# Shaping a nanobody to a PhoU domain

How can a binder cover greasy side chains while satisfying the acidic groups right beside them? That is the problem posed by this largely helical site on a PhoU domain-containing protein from Desulfosarcina, where leucine, methionine, valine and tyrosine lie among glutamates and aspartates.

Target: MLVQSATDETVKPILDGLQGINRYLAMINNRLEMLLLSDLPDYVMTDLVKVYQAEEEASQIVRSLNIYCHKTF

Starting nanobody: EVQLVESGGGLVQTGGSLRLSCTASGSMSDIVMAGWYRQVPGTQYELVAGIFSRGTTKYEDSVKGRFTISRDNAKNTLYLQMNSLKPEDTGMYYCAGVWYSEAIRSWGQGTQVTVSS

Folding the sequences together gives this model.
Amino acid sequence: MLVQSATDETVKPILDGLQGINRYLAMINNRLEMLLLSDLPDYVMTDLVKVYQAEEEASQIVRSLNIYCHKTF
Amino acid sequence: EVQLVESGGGLVQTGGSLRLSCTASGSMSDIVMAGWYRQVPGTQYELVAGIFSRGTTKYEDSVKGRFTISRDNAKNTLYLQMNSLKPEDTGMYYCAGVWYSEAIRSWGQGTQVTVSS
Repeated sequence: MLVQSATDETVKPILDGLQGINRYLAMINNRLEMLLLSDLPDYVMTDLVKVYQAEEEASQIVRSLNIYCHKTF
Repeated sequence: EVQLVESGGGLVQTGGSLRLSCTASGSMSDIVMAGWYRQVPGTQYELVAGIFSRGTTKYEDSVKGRFTISRDNAKNTLYLQMNSLKPEDTGMYYCAGVWYSEAIRSWGQGTQVTVSS
């Protein structure tokens, strides 16, 4: 109990932060998807695809950190 | 350069169903997004349904609950199942997609859907 309680107190703020970041990434993703469906000029579409890729990479980092926290703590 | 070919359009009575198909020369597993758009005579293009790389789907309000977008990556094919069709659904239906490799929207030539009263 004591060791698990200390580990839980250490990791919980990190997990809460990751969940908060994930919520904002989901909001950003929804906006990007609406824009990608719109009839926009090609040069805008090119930049939006790059932003979409960056958001996907950020989401993957959050997922990886979540897995690490569950495995390590 | 990705090629898109639509099929499955036709004439159908109100309340009927059609399934549109769109075969792509690029891999459907490598899309950013793919979707169906329609143009009713005398109007601008409108989104009907879209599907994204991560599997999320979006629908125009007027077709929600009646239309279903899906993809089959093994066949490089996008589908639109259209049920409970109405005369207002009449139009030219276009398949479109954006691939990570090209980052511009590619369009098919369209398939006609006509819904009779």

All structures and binding effects here are computed rather than measured, and may be mistaken. Residues are numbered sequentially along each chain, without an antibody numbering scheme. Each candidate makes swaps in the incumbent, the best nanobody so far, and is compared with it.

## CDR2 and CDR3 at the polar edges

The first candidate is Ser53Phe + Thr56Tyr. In CDR2, Ser53 hydrogen-bonds to the target's Tyr52, and Thr56 to its Glu33. With these swaps, predicted binding suffers greatly. No reliable pose emerges, so one can only suspect that the rings are too bulky for these spots.

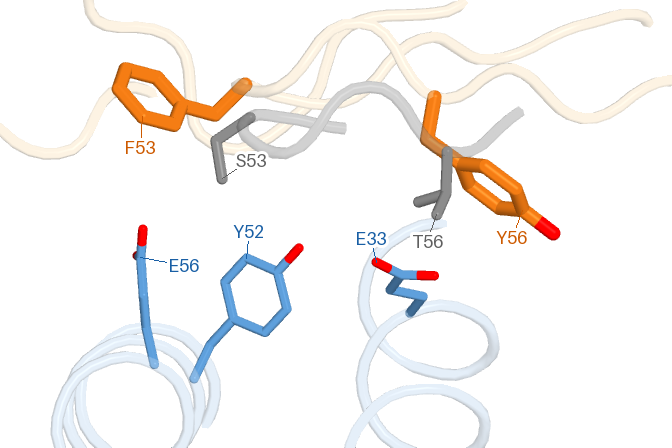
Ser53Phe + Thr56Tyr near target Glu33, Tyr52 and Glu56, with old side chains gray, new ones orange and target residues blue. Here and below, any dashes link polar atoms that lie close in one sampled model; a bond that most other predictions lack is treated as absent in the text.

Thr56Ser + Arg105Lys alters that same partner of Glu33 and a CDR3 arginine that hydrogen-bonds to the target backbone at Leu36 and Ser38. The modelled interface is likely better than the incumbent's, and both swaps are carried forward. Ser56 keeps its bond, while Lys105 also reaches the backbone of target Leu37. Binder Ser53 and Tyr100 gain bonds to target Glu56. Lysine's compact charged tip may suit the carbonyls at this helix end, though neither swap is tested alone.

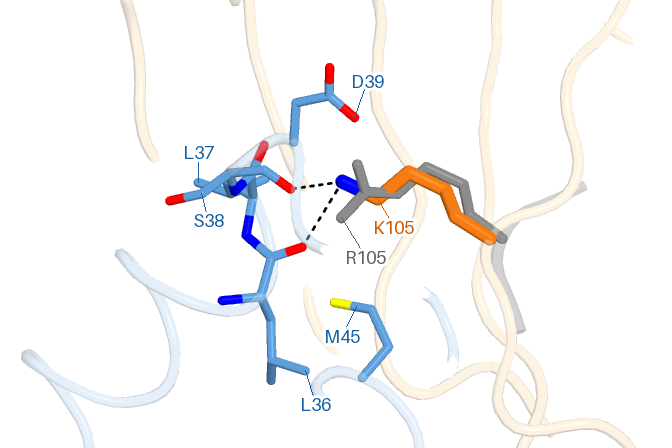
Arg105Lys beside target Leu36, Leu37, Ser38 and Asp39.

Next comes Gly50Phe + Ser53Asp + Ser56Ala + Ala103Gln. Gly50 grazes the target's Leu37, the serines bond to its Tyr52, Glu56 and Glu33, and Ala103 rests on its Val49 while bonding through the backbone to its Thr46. Under these swaps, predicted affinity goes down. Phe50 and Gln103 add packing, but the bonds from positions 56 and 103 vanish, and Asp53 sits near the like-charged target Glu56. The packing probably cannot repay those polar costs.

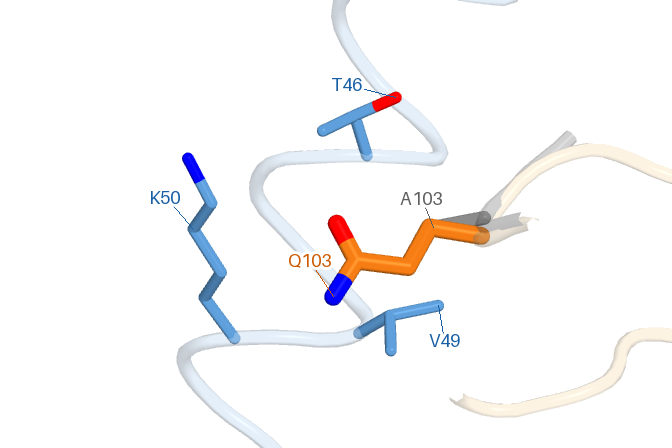
Ala103Gln beside target Thr46, Val49 and Lys50.

## The basic residues of CDR2 and their neighbours

Arg54Trp + Lys58Gln replaces two cations. Arg54 forms salt bridges with the target's Glu55 and Glu56. Lys58 pairs with its Glu33, bonds to its Asn30 and lies across its Met34 and Leu37. Predicted binding after these swaps is much weaker. Trp54 packs against target Asn29, Tyr52 and Glu56, and Gln58 retains only Leu37. Losing charge pairing at both positions together is a plausible cause.

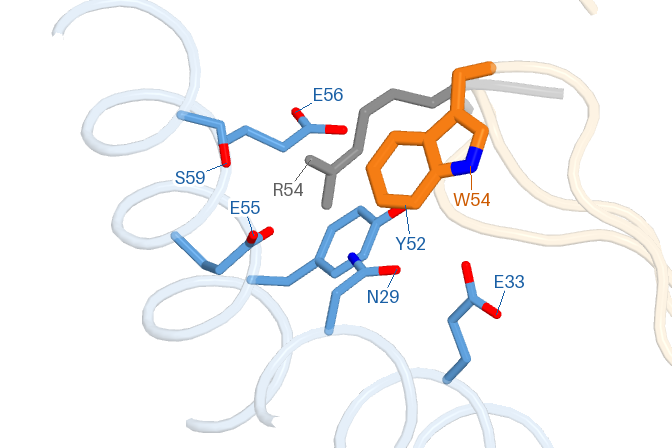
Arg54Trp among target Asn29, Tyr52, Glu55 and Glu56.

Arg54Lys + Tyr100Leu changes the same arginine and a CDR3 tyrosine that touches the target's Gln53 and bonds to its Glu56. For binding, the pair is predicted to be harmful. Lys54 still pairs with Glu55 and finds target Asn29, while Leu100 still touches Gln53. Glu56, however, loses its salt bridge and the tyrosine's hydroxyl, which may explain the decline.

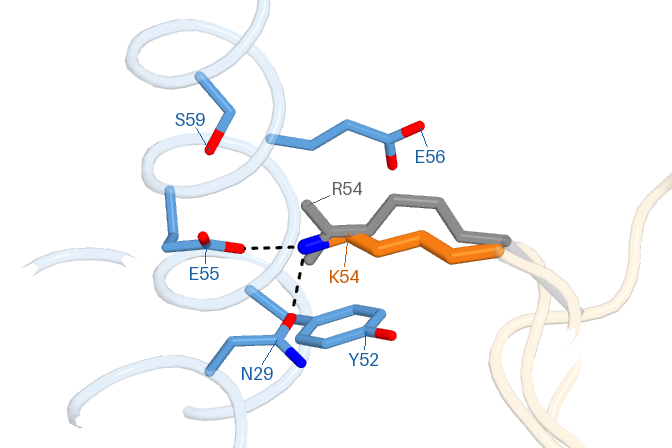
Arg54Lys near target Asn29, Glu55 and Glu56.

Gly50Glu + Ser53His + Arg54His + Ser56Ala reworks the CDR2 residues facing the target's Leu37, Tyr52, Glu55, Glu56 and Glu33. Here, computed binding suffers badly. His54 hydrogen-bonds to Glu55 and Glu56, but Ala56 cannot bond to Glu33, and Glu50 presses on Leu37. The binder's framework Tyr37 also loses its bond to that leucine's backbone. An acid against a hydrophobic residue is one likely liability among several.

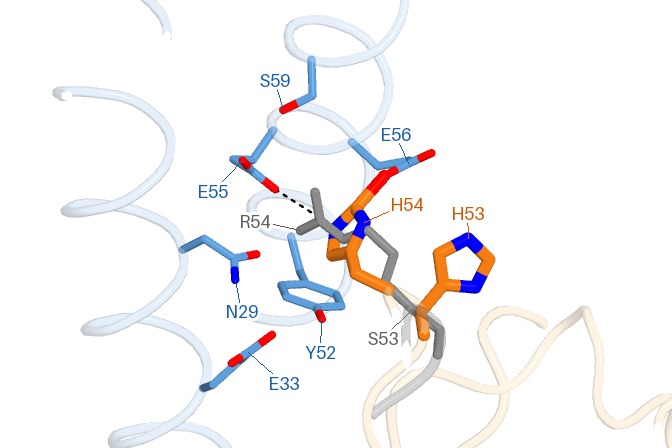
Arg54His + Ser53His facing target Tyr52, Glu55 and Glu56.

In Phe52Trp + Ser53Lys + Arg54Gly + Ala103Pro, the outgoing phenylalanine covers the target's Glu33, Leu36 and Leu37. Ser53 and Arg54 engage its Tyr52, Glu55 and Glu56, and Ala103 its Thr46 and Val49. The modelled interface is likely far worse than the incumbent's. Pro103 preserves the backbone bonds, but Lys53 and Gly54 make no lasting contact, Trp52 misses Leu36, and binder Lys58 leaves Glu33. The damage therefore seems to lie in CDR2.

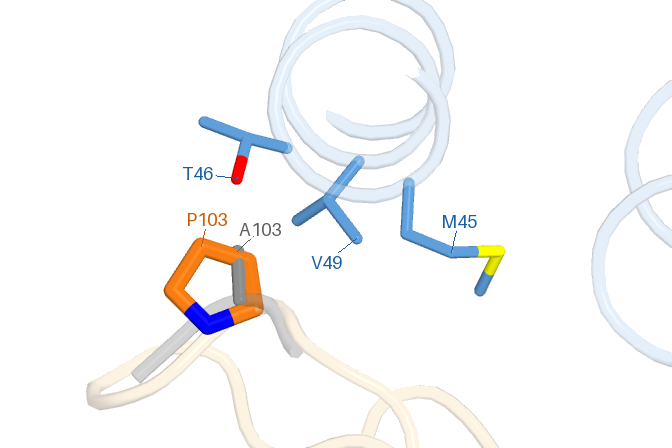
Ala103Pro beside target Met45, Thr46 and Val49.

Ser53His + Arg54Asn confines the change to the serine bonded to target Tyr52 and Glu56 and the arginine paired with target Glu55 and Glu56. Under these swaps, predicted affinity holds about steady, and the incumbent stays. Both new residues only brush the target, so the contacts do not explain the result. Perhaps the lost bonds were worth little more than bonds to water.

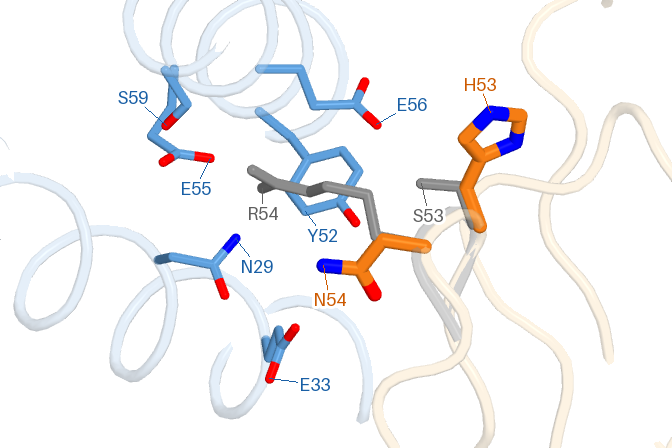
Arg54Asn + Ser53His near target Asn29, Glu33, Tyr52 and Glu56.

Gly50Ser + Arg54Leu + Lys58Pro + Lys105Tyr replaces the glycine by target Leu37, the cations paired with the target's glutamates, and the lysine holding its backbone from Leu36 to Ser38. Binding afterwards is expected to be much weaker. Leu54 packs on target Tyr52 and Glu56, Pro58 hardly reaches the target, and Tyr105 touches target Met45 but keeps only the Leu36 bond. So much lost polar anchoring is probably too costly, and proline may also distort its strand.

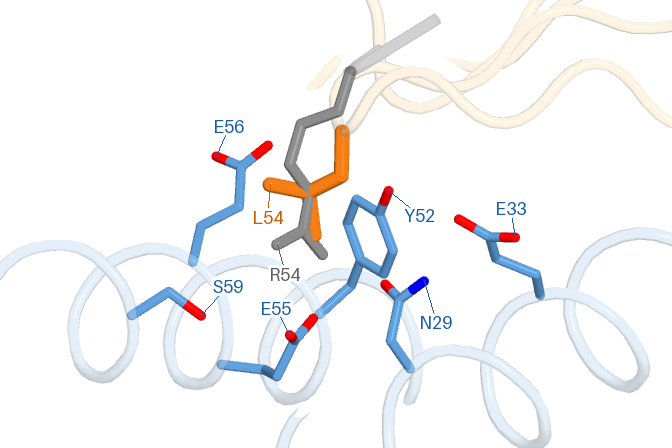
Arg54Leu near target Tyr52, Glu55 and Glu56.

## Around the hydrophobic patch

Val32Trp + Lys58Thr changes a CDR1 valine nestled against the target's Leu36, Val49 and Tyr52, along with the lysine spanning its Asn30, Glu33, Met34 and Leu37. For binding, this is predicted to be very harmful. The complex has no dependable pose from which to read contacts. Tryptophan may simply overfill the valine's space.

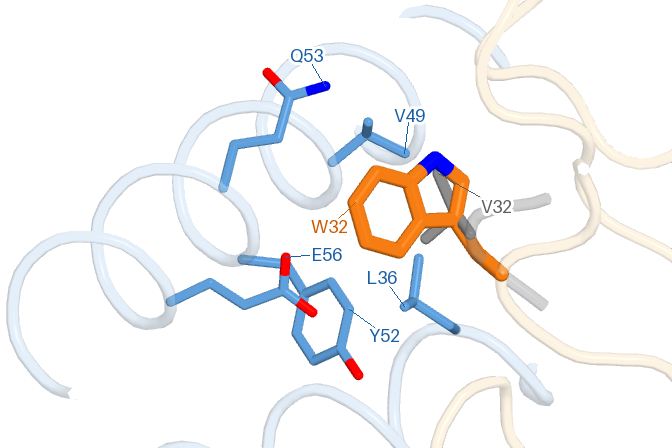
Val32Trp near target Leu36, Val49 and Tyr52.

Lys58Tyr + Ile104Trp puts rings in place of that lysine and a CDR3 isoleucine touching the target's Asp42. With this pair, predicted binding suffers. Tyr58 covers Met34 and Leu37 without the lysine's polar bonds, and Trp104 finds no partner beyond Asp42. Binder Ala103 loses a bond to target Thr46, suggesting that the added bulk disturbs CDR3.

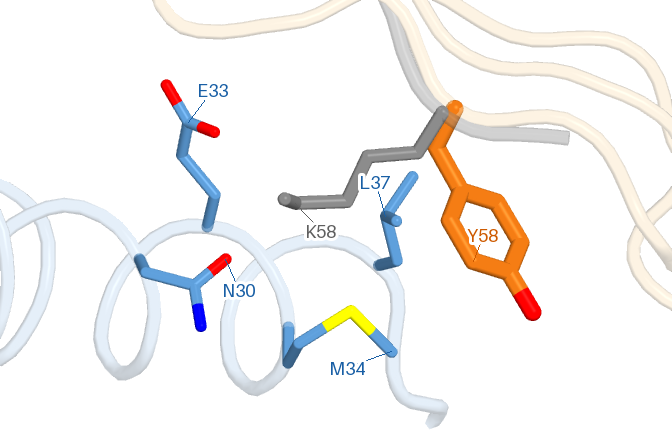
Lys58Tyr beside target Asn30, Glu33, Met34 and Leu37.

Ser53Asp + Lys58Ile replaces the serine bonded to target Tyr52 and Glu56 and the lysine paired with target Glu33. The modelled interface is likely about equal to the incumbent's, and neither swap is kept. Asp53 still bonds to Tyr52, Ile58 packs against target Met34 and Leu37, and binder Arg54 gains contact with Tyr52. The Glu33 salt bridge thus appears dispensable when other contacts compensate.

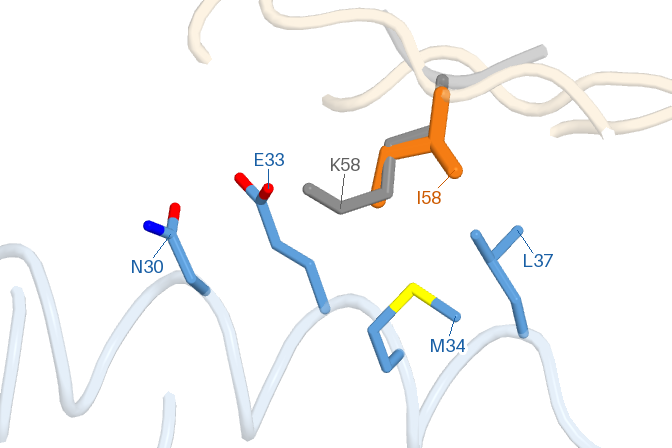
Lys58Ile beside target Glu33, Met34 and Leu37.

Val32Ala + Ala34Gly + Glu102Asp + Ala103Gly shortens four side chains. Val32 touches the target's Leu36, Val49 and Tyr52, Ala103 meets its Thr46 and Val49, and the other two have no stable contact. Under these swaps, predicted affinity goes up, and this candidate becomes the incumbent. Ala32 keeps Tyr52, and Gly103 keeps a backbone bond to Thr46. Binder Met33, Val98 and Tyr100 now reach target Leu36, Met45 and Val49, respectively. Trimming may let the surfaces settle closer, although no single swap can be credited.

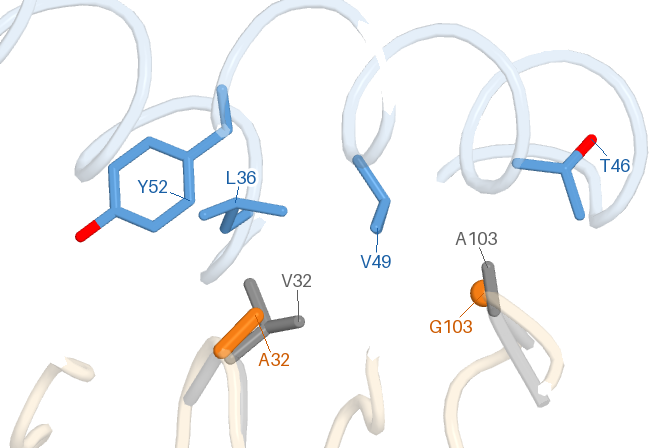
Ala103Gly + Val32Ala near target Leu36, Thr46, Val49 and Tyr52.

## The aromatic contacts and their surroundings

Ser53Glu + Arg54Tyr + Tyr100Ser + Ile104Val changes three partners of the target's Glu56 and the isoleucine on its Asp42. By now Tyr100 also covers target Val49, Tyr52 and Gln53, and Arg54 also bonds to target Ser59. Predicted binding after these swaps is weaker. Tyr54 packs on Tyr52 and Glu56, but the other new residues barely reach the target. Lost packing and hydrogen bonds probably both contribute.

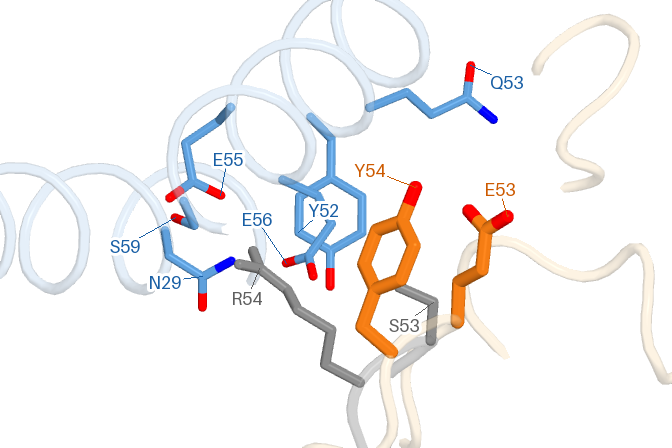
Arg54Tyr + Ser53Glu near target Tyr52, Gln53, Glu55 and Glu56.

Lys58Ala + Tyr100Ile removes the lysine lying across target Glu33, Met34 and Leu37 and the ring spanning target Val49, Tyr52, Gln53 and Glu56. For binding, the pair is computed to be harmful. Ala58 just grazes Leu37, and Ile100 retains only Gln53. Neither seems large enough to cover the vacated surface, and neither side chain can hydrogen-bond.

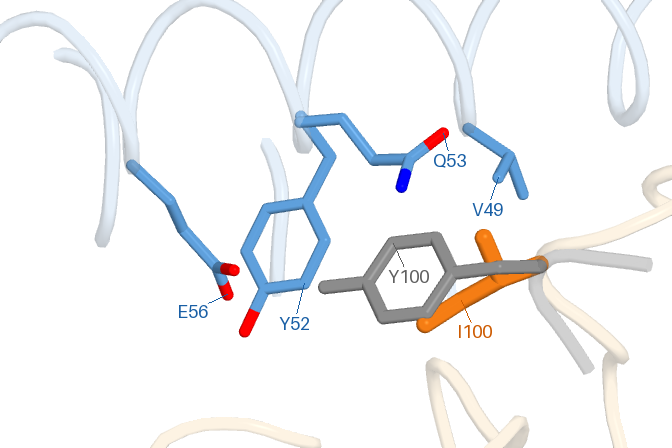
Tyr100Ile facing target Val49, Tyr52, Gln53 and Glu56.

Phe52Val + Arg54Gly shrinks the ring over target Glu33, Leu36 and Leu37 and the arginine reaching target Glu55, Glu56 and Ser59. With these swaps, predicted binding suffers severely. Val52 touches the same residues, presumably less fully, and Gly54 offers only a backbone bond to target Tyr52. Binder Tyr37 and Ser53 lose bonds too, suggesting a wider loosening.

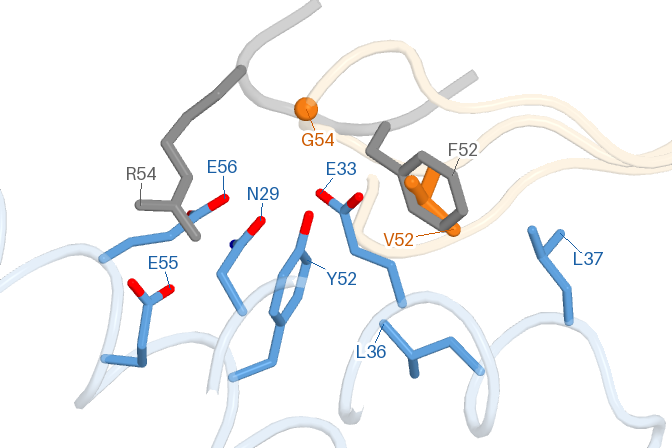
Phe52Val + Arg54Gly near target Glu33, Leu36, Leu37, Tyr52 and Glu56.

Phe52Tyr + Ser56Arg adds a hydroxyl to that ring and lengthens the serine bonded to target Glu33. The modelled interface is likely far worse than the incumbent's. Tyr52 on the binder bonds to Glu33's backbone, and Arg56 pairs with its side chain and bonds to target Asn29. Binder Lys58, however, loses its bond to target Asn30 and its packing on Glu33. Crowding of neighbouring cations may outweigh the new bonds.

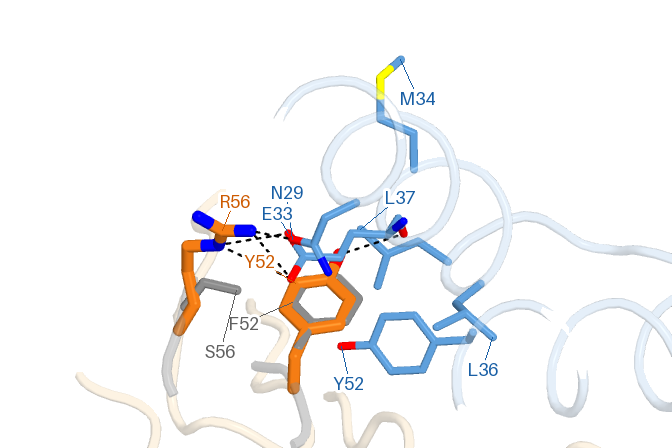
Phe52Tyr + Ser56Arg around target Asn29, Glu33, Leu36 and Leu37.

Phe52His + Lys58His changes two residues that both touch the target's Glu33 and Leu37. Under these swaps, predicted affinity goes down. His52 bonds to Glu33's backbone but loses target Leu36, while His58 packs on target Met34 and Leu37 without a salt bridge. A smaller, polar ring probably covers the leucines less well than phenylalanine.

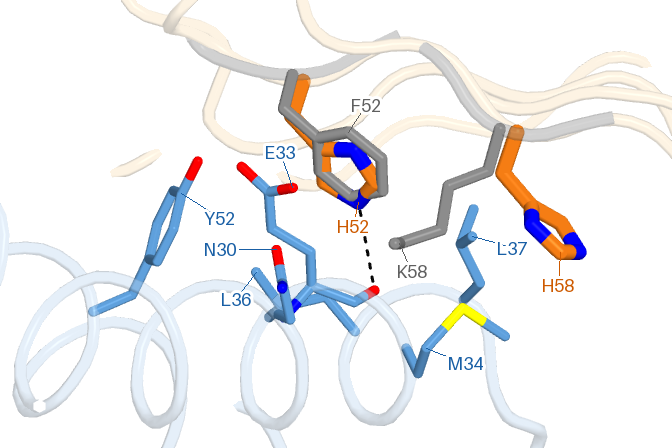
Phe52His + Lys58His near target Glu33, Met34, Leu36 and Leu37.

## The interface as a whole

The best design carries Thr56Ser + Arg105Lys and Val32Ala + Ala34Gly + Glu102Asp + Ala103Gly. It is predicted to bind far better than the starting nanobody, with moderate confidence in the modelled interface.

Final nanobody: EVQLVESGGGLVQTGGSLRLSCTASGSMSDIAMGGWYRQVPGTQYELVAGIFSRGSTKYEDSVKGRFTISRDNAKNTLYLQMNSLKPEDTGMYYCAGVWYSDGIKSWGQGTQVTVSS

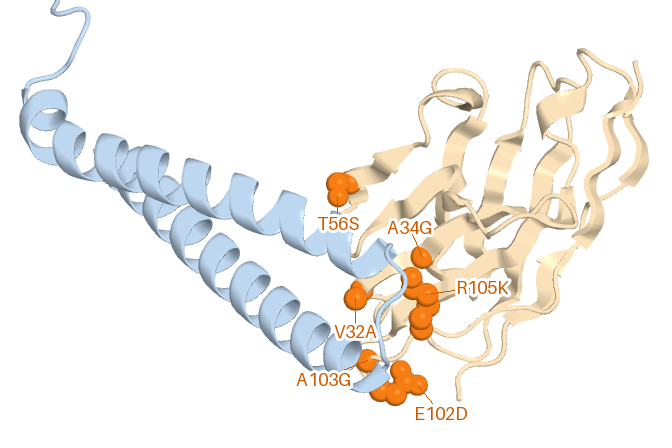
The final complex, with the target pale blue, the binder pale orange and the side chains that differ from the start as orange spheres.

The predictions favor hydrophobic cover for the target's Leu36 and Leu37, centred on binder Phe52 and supported by Met33 and Leu47, with Tyr37 bonding to the target backbone. They also favor binder Tyr100, whose ring packs along the target helix while its hydroxyl reaches Glu56. Small residues at binder positions 32, 34 and 103 appear, as a group, to allow a close fit.

At the polar edges, the models prefer a small hydroxyl at binder position 56 for target Glu33, and lysine at 105 for the backbone from Leu36 to Ser38. Binder Ser53, Arg54 and Lys58 complement the glutamates, but are negotiable: certain paired replacements, with a polar residue at 54 or isoleucine at 58, roughly break even.

Since swaps always come in groups, the warnings are inferences. The predictions argue against large aromatics at binder positions 32 and 53, bulk at 56, replacing Phe52 or Tyr100, and removing the charges at 54 and 58 together.